Mutations in a minibinder against a plant M1 aminopeptidase domain

The binder covers a mostly helical surface of its target, a peptidase M1 alanyl aminopeptidase C-terminal domain-containing protein from green plants. The surface lies in the N-terminal half of the sequence shown and mixes aliphatic and aromatic side chains with polar and charged ones.

Target sequence: MTLHMSIHRQTAVYSLIGGFCGSPVNFHAKDGSGYNFLGEIVLQLDKINPQVASRMVSAFSRWRRFDESRQKLAKAQLEKIISANGLSENVFEIASKSLAV

The starting design is a 78-residue minibinder with two helices: SEELEEEIAELRENIAEARRLIREARRIIRELERDEGGGELERILKILLKIVRRLHKFLNRYLRQVKAELAAAIAEEQ

All structures and binding effects described here are computed, and none is measured. Each mutant is made from the best design so far and compared with it. The starting design has no reliable placement on the target, so its residues have no assignable contacts.

Mutant 1. E7N and A25G alter the binder's first helix, removing a charge and a methyl group. Modelled binding holds steady. Binder N7 lies against target V25, while G25 finds no lasting partner. The starting design is retained.

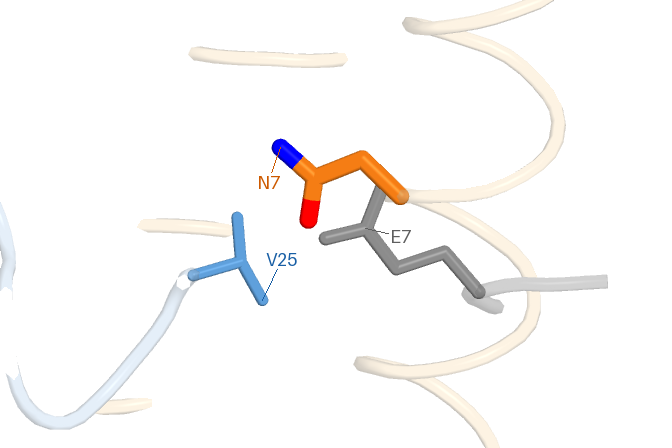
E7N is shown near target V25, with the old side chain in gray, the new one in orange and target residues in blue. Only one of the repeated predictions is pictured each time, with dashes for its possible hydrogen bonds; a bond that most other predictions lack is treated as absent in the text.

Mutant 2. L41A and I47S shrink hydrophobic side chains in the binder's second helix. Judged against the starting design, they confer no change in predicted binding. The binder still lacks a dependable position, so the result says little about either site.

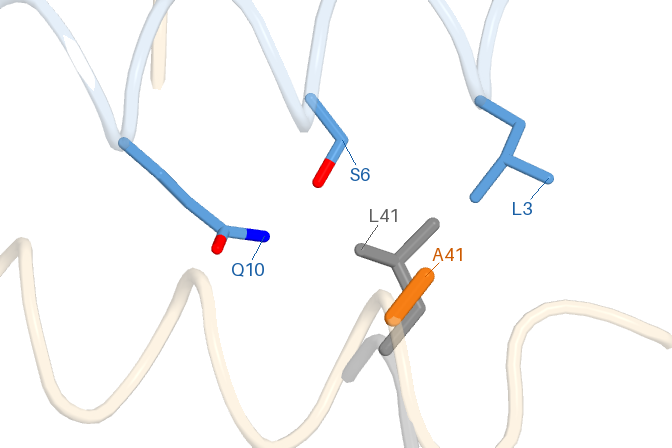
L41A is shown with target L3, S6 and Q10.

Mutant 3. R43N removes a positive charge from the second helix, and L59I moves a side-chain branch closer to its backbone. The computed result is that binding is unaffected. The placement remains too uncertain to assign contacts.

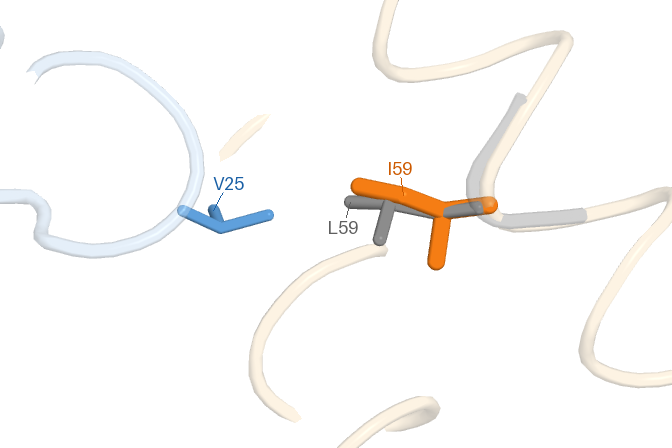
L59I is shown near target V25, with the old binder laid onto the new pose.

Mutant 4. A18R adds a long, charged side chain to the first helix, and I47Q puts an amide in the second. The pair is predicted to leave binding much as it was. Binder R18 hydrogen-bonds to target S23 and rests against N26, and binder Q47 meets target F37, but these contacts bring no evident advantage.

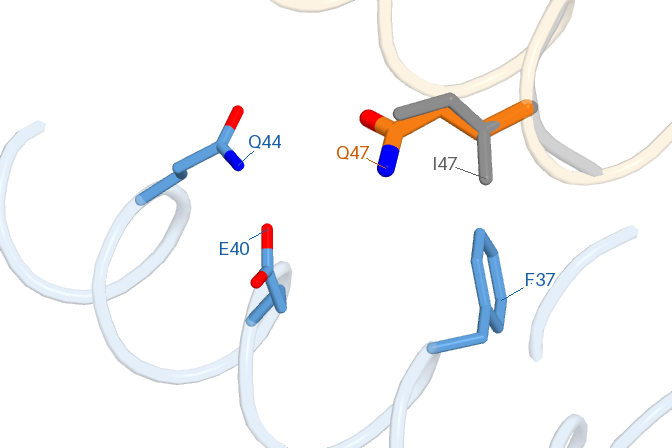
I47Q is shown with target F37, E40 and Q44, the old binder being laid onto the new pose.

Mutant 5. E17D shortens an acidic side chain in the first helix, and I47L exchanges isomers in the second. The modelled effect on complex formation is negligible. Both mutations preserve the chemistry of their sites, and no settled binding mode emerges.

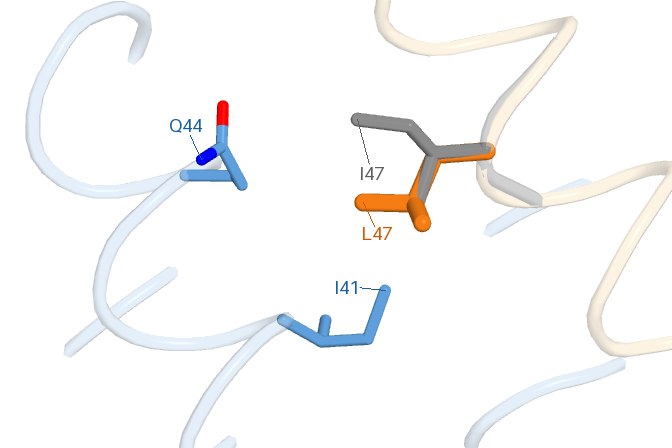
I47L is shown with target I41 and Q44, the old binder being laid onto the new pose.

Mutant 6. I28T and I51E replace an isoleucine in each helix with a polar or charged residue. Binding stays level, according to the model. With neither parent nor mutant reliably docked, this is weak evidence that the isoleucines are dispensable.

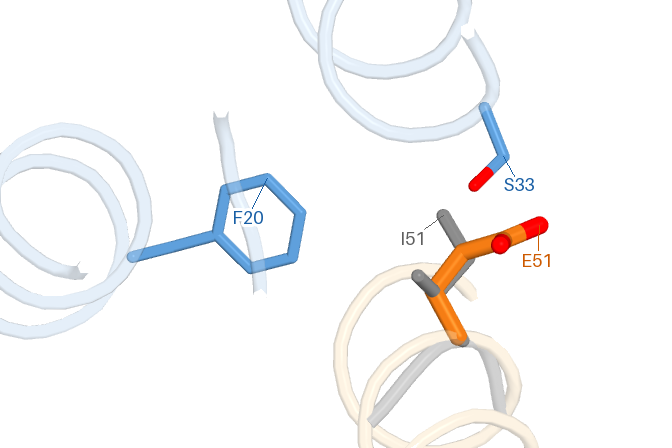
I51E is shown with target F20 and S33, the old binder being superposed on the new pose.

Mutant 7. I28F adds an aromatic ring to the first helix, while K50R and F58V exchange a basic residue and remove a ring in the second. Relative to the starting design, they confer diminished predicted binding. There is no trustworthy interface to explain the loss or assign it to one mutation.

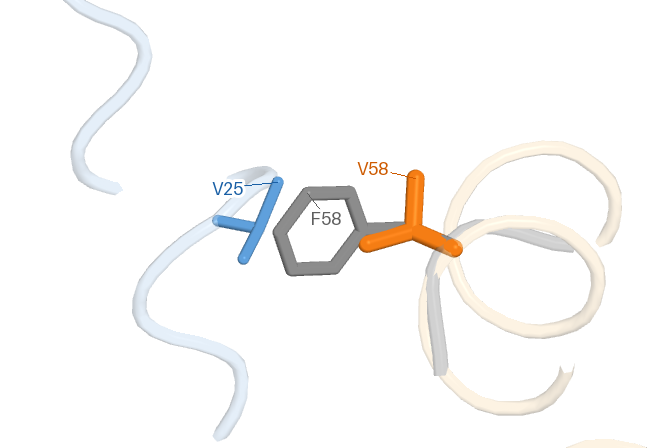
F58V is shown near target V25, with the old binder superposed on the new pose.

Mutant 8. E7Y in the first helix accompanies R43Q and L59N in the second. On balance, computed binding is unaffected. Binder Y7 and Q43 make no persistent contact, and N59 only grazes target V25.

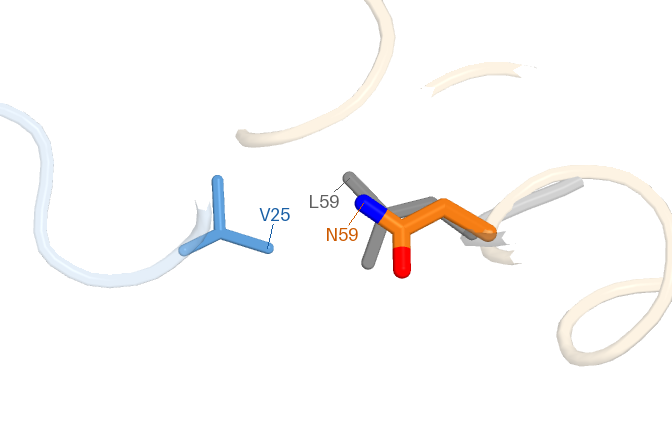
L59N is shown near target V25, with the old binder laid onto the new pose.

Mutant 9. E17I and E31Y replace glutamates in the first helix with less polar residues. The mutant is predicted to bind about as well as the starting design. The added hydrophobic surface does not settle its position, and the starting design remains the best design so far.

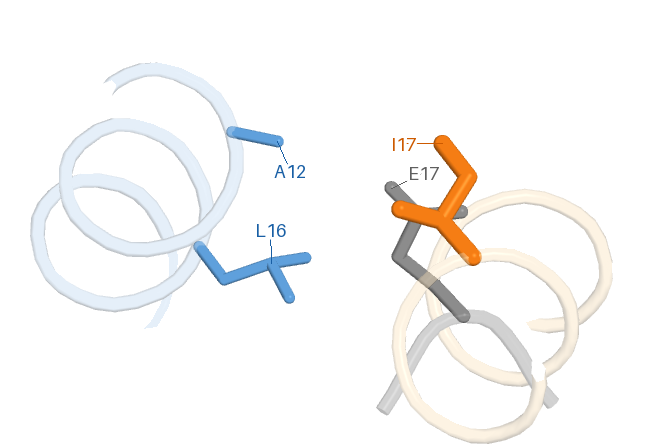
E17I is shown with target A12 and L16.

Mutant 10. E10N and N14M alter the first helix, and L45E introduces an acid into the second. The modelled consequence for complex formation is a large gain, and all three mutations are carried forward. Binder E45 forms a salt bridge with target R9, and both touches and hydrogen-bonds to target S6. Binder M14 lies against target V25, while N10 has no regular partner. A charge pair at one end of the site and a nonpolar contact at the other may fix the binder's orientation, although their contributions are not separated.

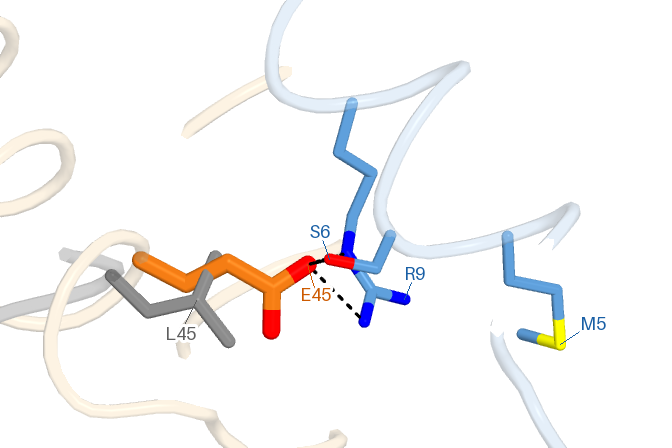
L45E is shown with target M5, S6 and R9.

Mutant 11. L48F and L55G alter the second helix, where binder L48 contacts target Q10, V13 and Y14, and binder L55 contacts target L16, F20 and F37. Modelled binding drops, and the pair is discarded. F48 keeps the leucine's partners, but G55 merely brushes target F37, and binder E45 loses its hold on target S6. Glycine probably leaves a hydrophobic cavity and weakens the helix, though the bulkier F48 may also contribute.

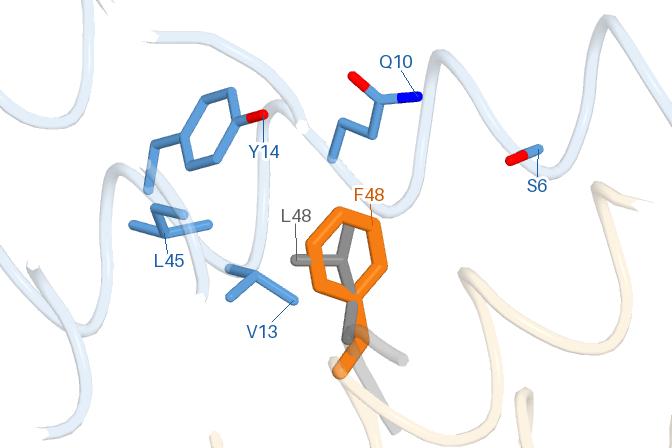
L48F is shown with target S6, Q10, V13, Y14 and L45.

Mutant 12. I44T and Y62Q also fall in the second helix. Binder I44 touches target Q10, while Y62 lies against target V25, N26 and A29 and hydrogen-bonds to the V25 backbone. Judged against the best design so far, the pair confers greatly improved predicted binding, and both are kept. Binder T44 contacts target I48. Binder Q62 preserves the backbone hydrogen bond and still touches target N26. Smaller polar residues may fit these edges of the site more easily, but the contacts do not explain so large a gain.

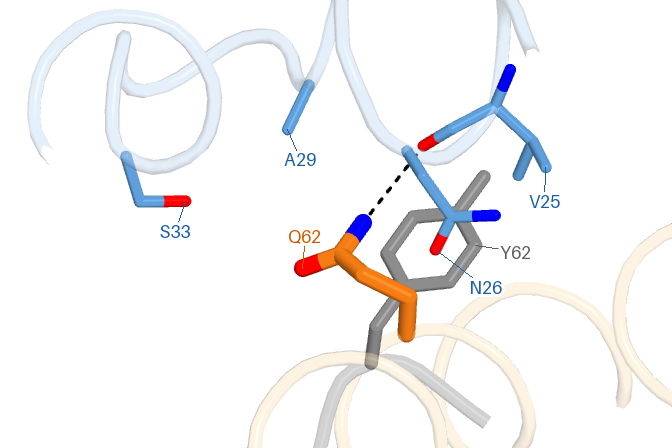
Y62Q is shown with target V25, N26, A29 and S33.

Mutant 13. K50R and R54E alter charged residues in the second helix. Binder K50 has no stable contact, whereas R54 rests on target F37 and forms a salt bridge with target E40. The computed result is essentially unchanged binding, and neither mutation is adopted. Binder R50 skims target Q44, and E54 still rests on target F37. Tolerance of the charge reversal suggests that the salt bridge contributes little.

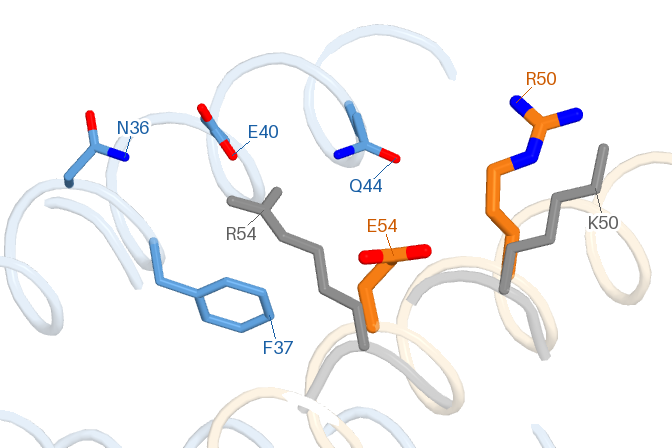
R54E and K50R are shown with target N36, F37, E40 and Q44.

Mutant 14. R54I replaces the same arginine beside target F37 and E40, and V66N replaces a valine that touches target V25. The pair is predicted to make a far poorer binder and is discarded. Binder I54 keeps the contact with target F37, but N66 disengages and binder Q62 loses its hydrogen bond to the target V25 backbone. Since mutant 13 tolerates losing the salt bridge, loosening around target V25 is a likelier cause. A poor fit of the branched isoleucine remains possible.

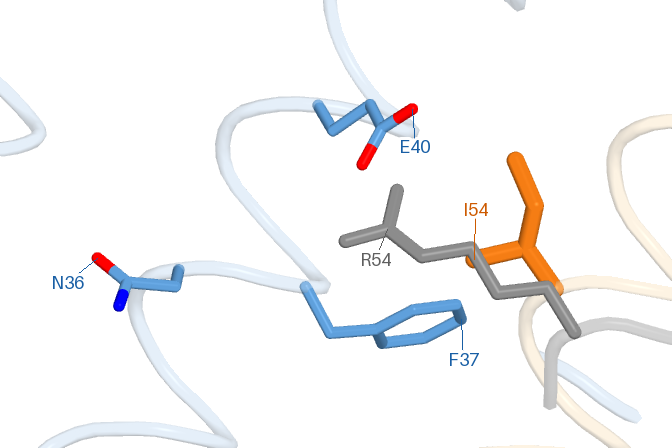
R54I is shown with target N36, F37 and E40.

Mutant 15. L32I changes a first-helix residue that touches target R9, and L48A truncates the leucine against target Q10, V13 and Y14. The modelled consequence for complex formation is a large loss, and neither is kept. Binder I32 still touches target R9, but A48 gives up the leucine's partners and contacts target M5 instead. Binder E45 also loses its hydrogen bond to target S6. Lost packing at position 48 is the more plausible cause, although it is not tested alone.

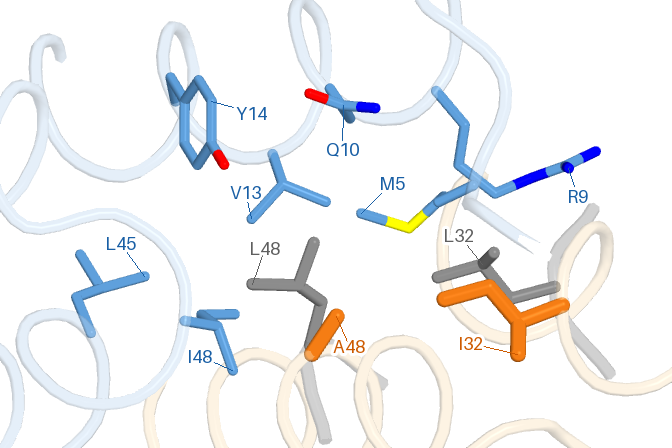
L48A and L32I are shown with target M5, R9, Q10, V13, Y14, L45 and I48.

Mutant 16. L32Q makes the leucine beside target R9 polar, and F58V shrinks a residue that contacts target F20, N26, S33 and G34. Modelled binding rises, and both mutations are carried forward. The binder shifts, with V58 against target F20 and F37 and Q32 just reaching target M1. Binder M14 moves from target V25 to L16, binder E17 moves from target S23 to L16, and binder E7 now meets target V25. The smaller valine may let the helices reseat on the hydrophobic patch. F58V also appears in the poorer mutant 7, so any benefit may depend on the surrounding sequence.

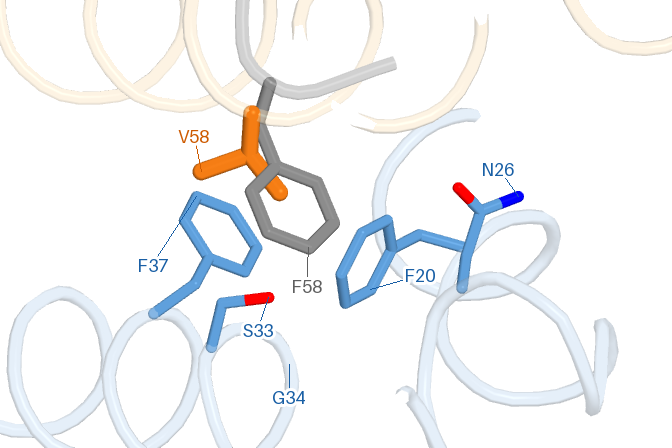
F58V is shown with target F20, N26, S33, G34 and F37.

Mutant 17. E7N replaces the glutamate now beside target V25, and R54A removes the arginine that contacts target F37 and E40. Compared with the best design so far, the pair confers improved predicted binding, and both are kept. Binder N7 stays against target V25 and adds a hydrogen bond to N26, while A54 still touches target F37. Binder L55 gains target I17, and binder V58 and R61 gain target S33. Alanine favors helices and may permit a closer approach. E7N brings no gain in mutant 1, so if it helps here, it probably needs the established interface.

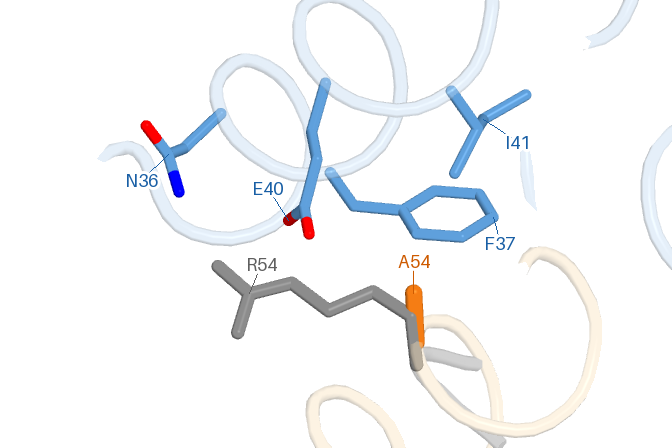
R54A is shown with target N36, F37, E40 and I41.

Mutant 18. K50A shortens a lysine that now lies against target Q44, and L59M replaces a leucine on target F20. Overall, computed binding is unaffected, and neither mutation is adopted. Binder A50 makes only marginal contact with target Q44, while M59 preserves the contact with target F20. The lysine thus seems peripheral, and methionine appears an adequate nonpolar substitute.

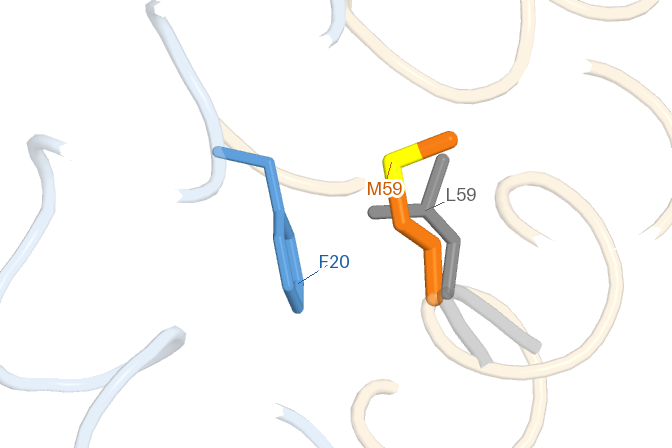
L59M is shown with target F20.

Mutant 17 is the best design overall. It carries E7N, E10N, N14M, L32Q, I44T, L45E, R54A, F58V and Y62Q, has a confidently modelled interface, and is predicted to bind far better than the starting design.

Final sequence: SEELEENIANLREMIAEARRLIREARRIIREQERDEGGGELERTEKILLKIVRALHKVLNRQLRQVKAELAAAIAEEQ

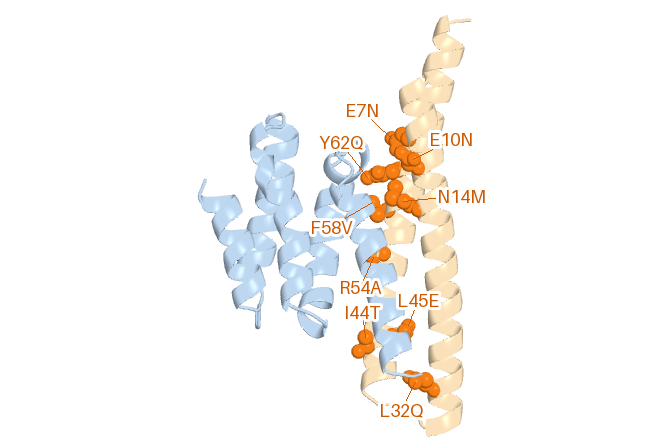
The final complex is shown with the target in pale blue, the binder in pale orange and side chains that differ from the start as orange spheres.

The predictions favor a hydrophobic center with polar anchors at each end, although every mutation is assessed in combination with others. The binder's second helix supplies most of the center. Its L48 covers target Q10, V13 and I48, its I51 meets target I17, I41 and L45, and its L55 spans target L16, I17, F20 and F37. Medium-sized aliphatic residues suit these positions. Near the target's aromatic rings, the models favor compact residues, alanine at binder position 54 and valine at 58, with leucine or methionine at 59. Binder M14 and L21 add nonpolar cover from the first helix.

At one end, target R9 pairs with acids, binder E45 and E24, and the small, polar T44 sits nearby. At the other, neutral amides suit the target's polar groups: binder N7 hydrogen-bonds to target N26, and binder Q62 to target N26 and S33. Binder R61 and Q65 engage target D31. A salt bridge to target E40 appears unnecessary. The predictions argue against stripping the side chains from binder positions 48 and 55 and, less certainly, against a bulky ring at 48 or combining a branched residue at 54 with a polar one at 66.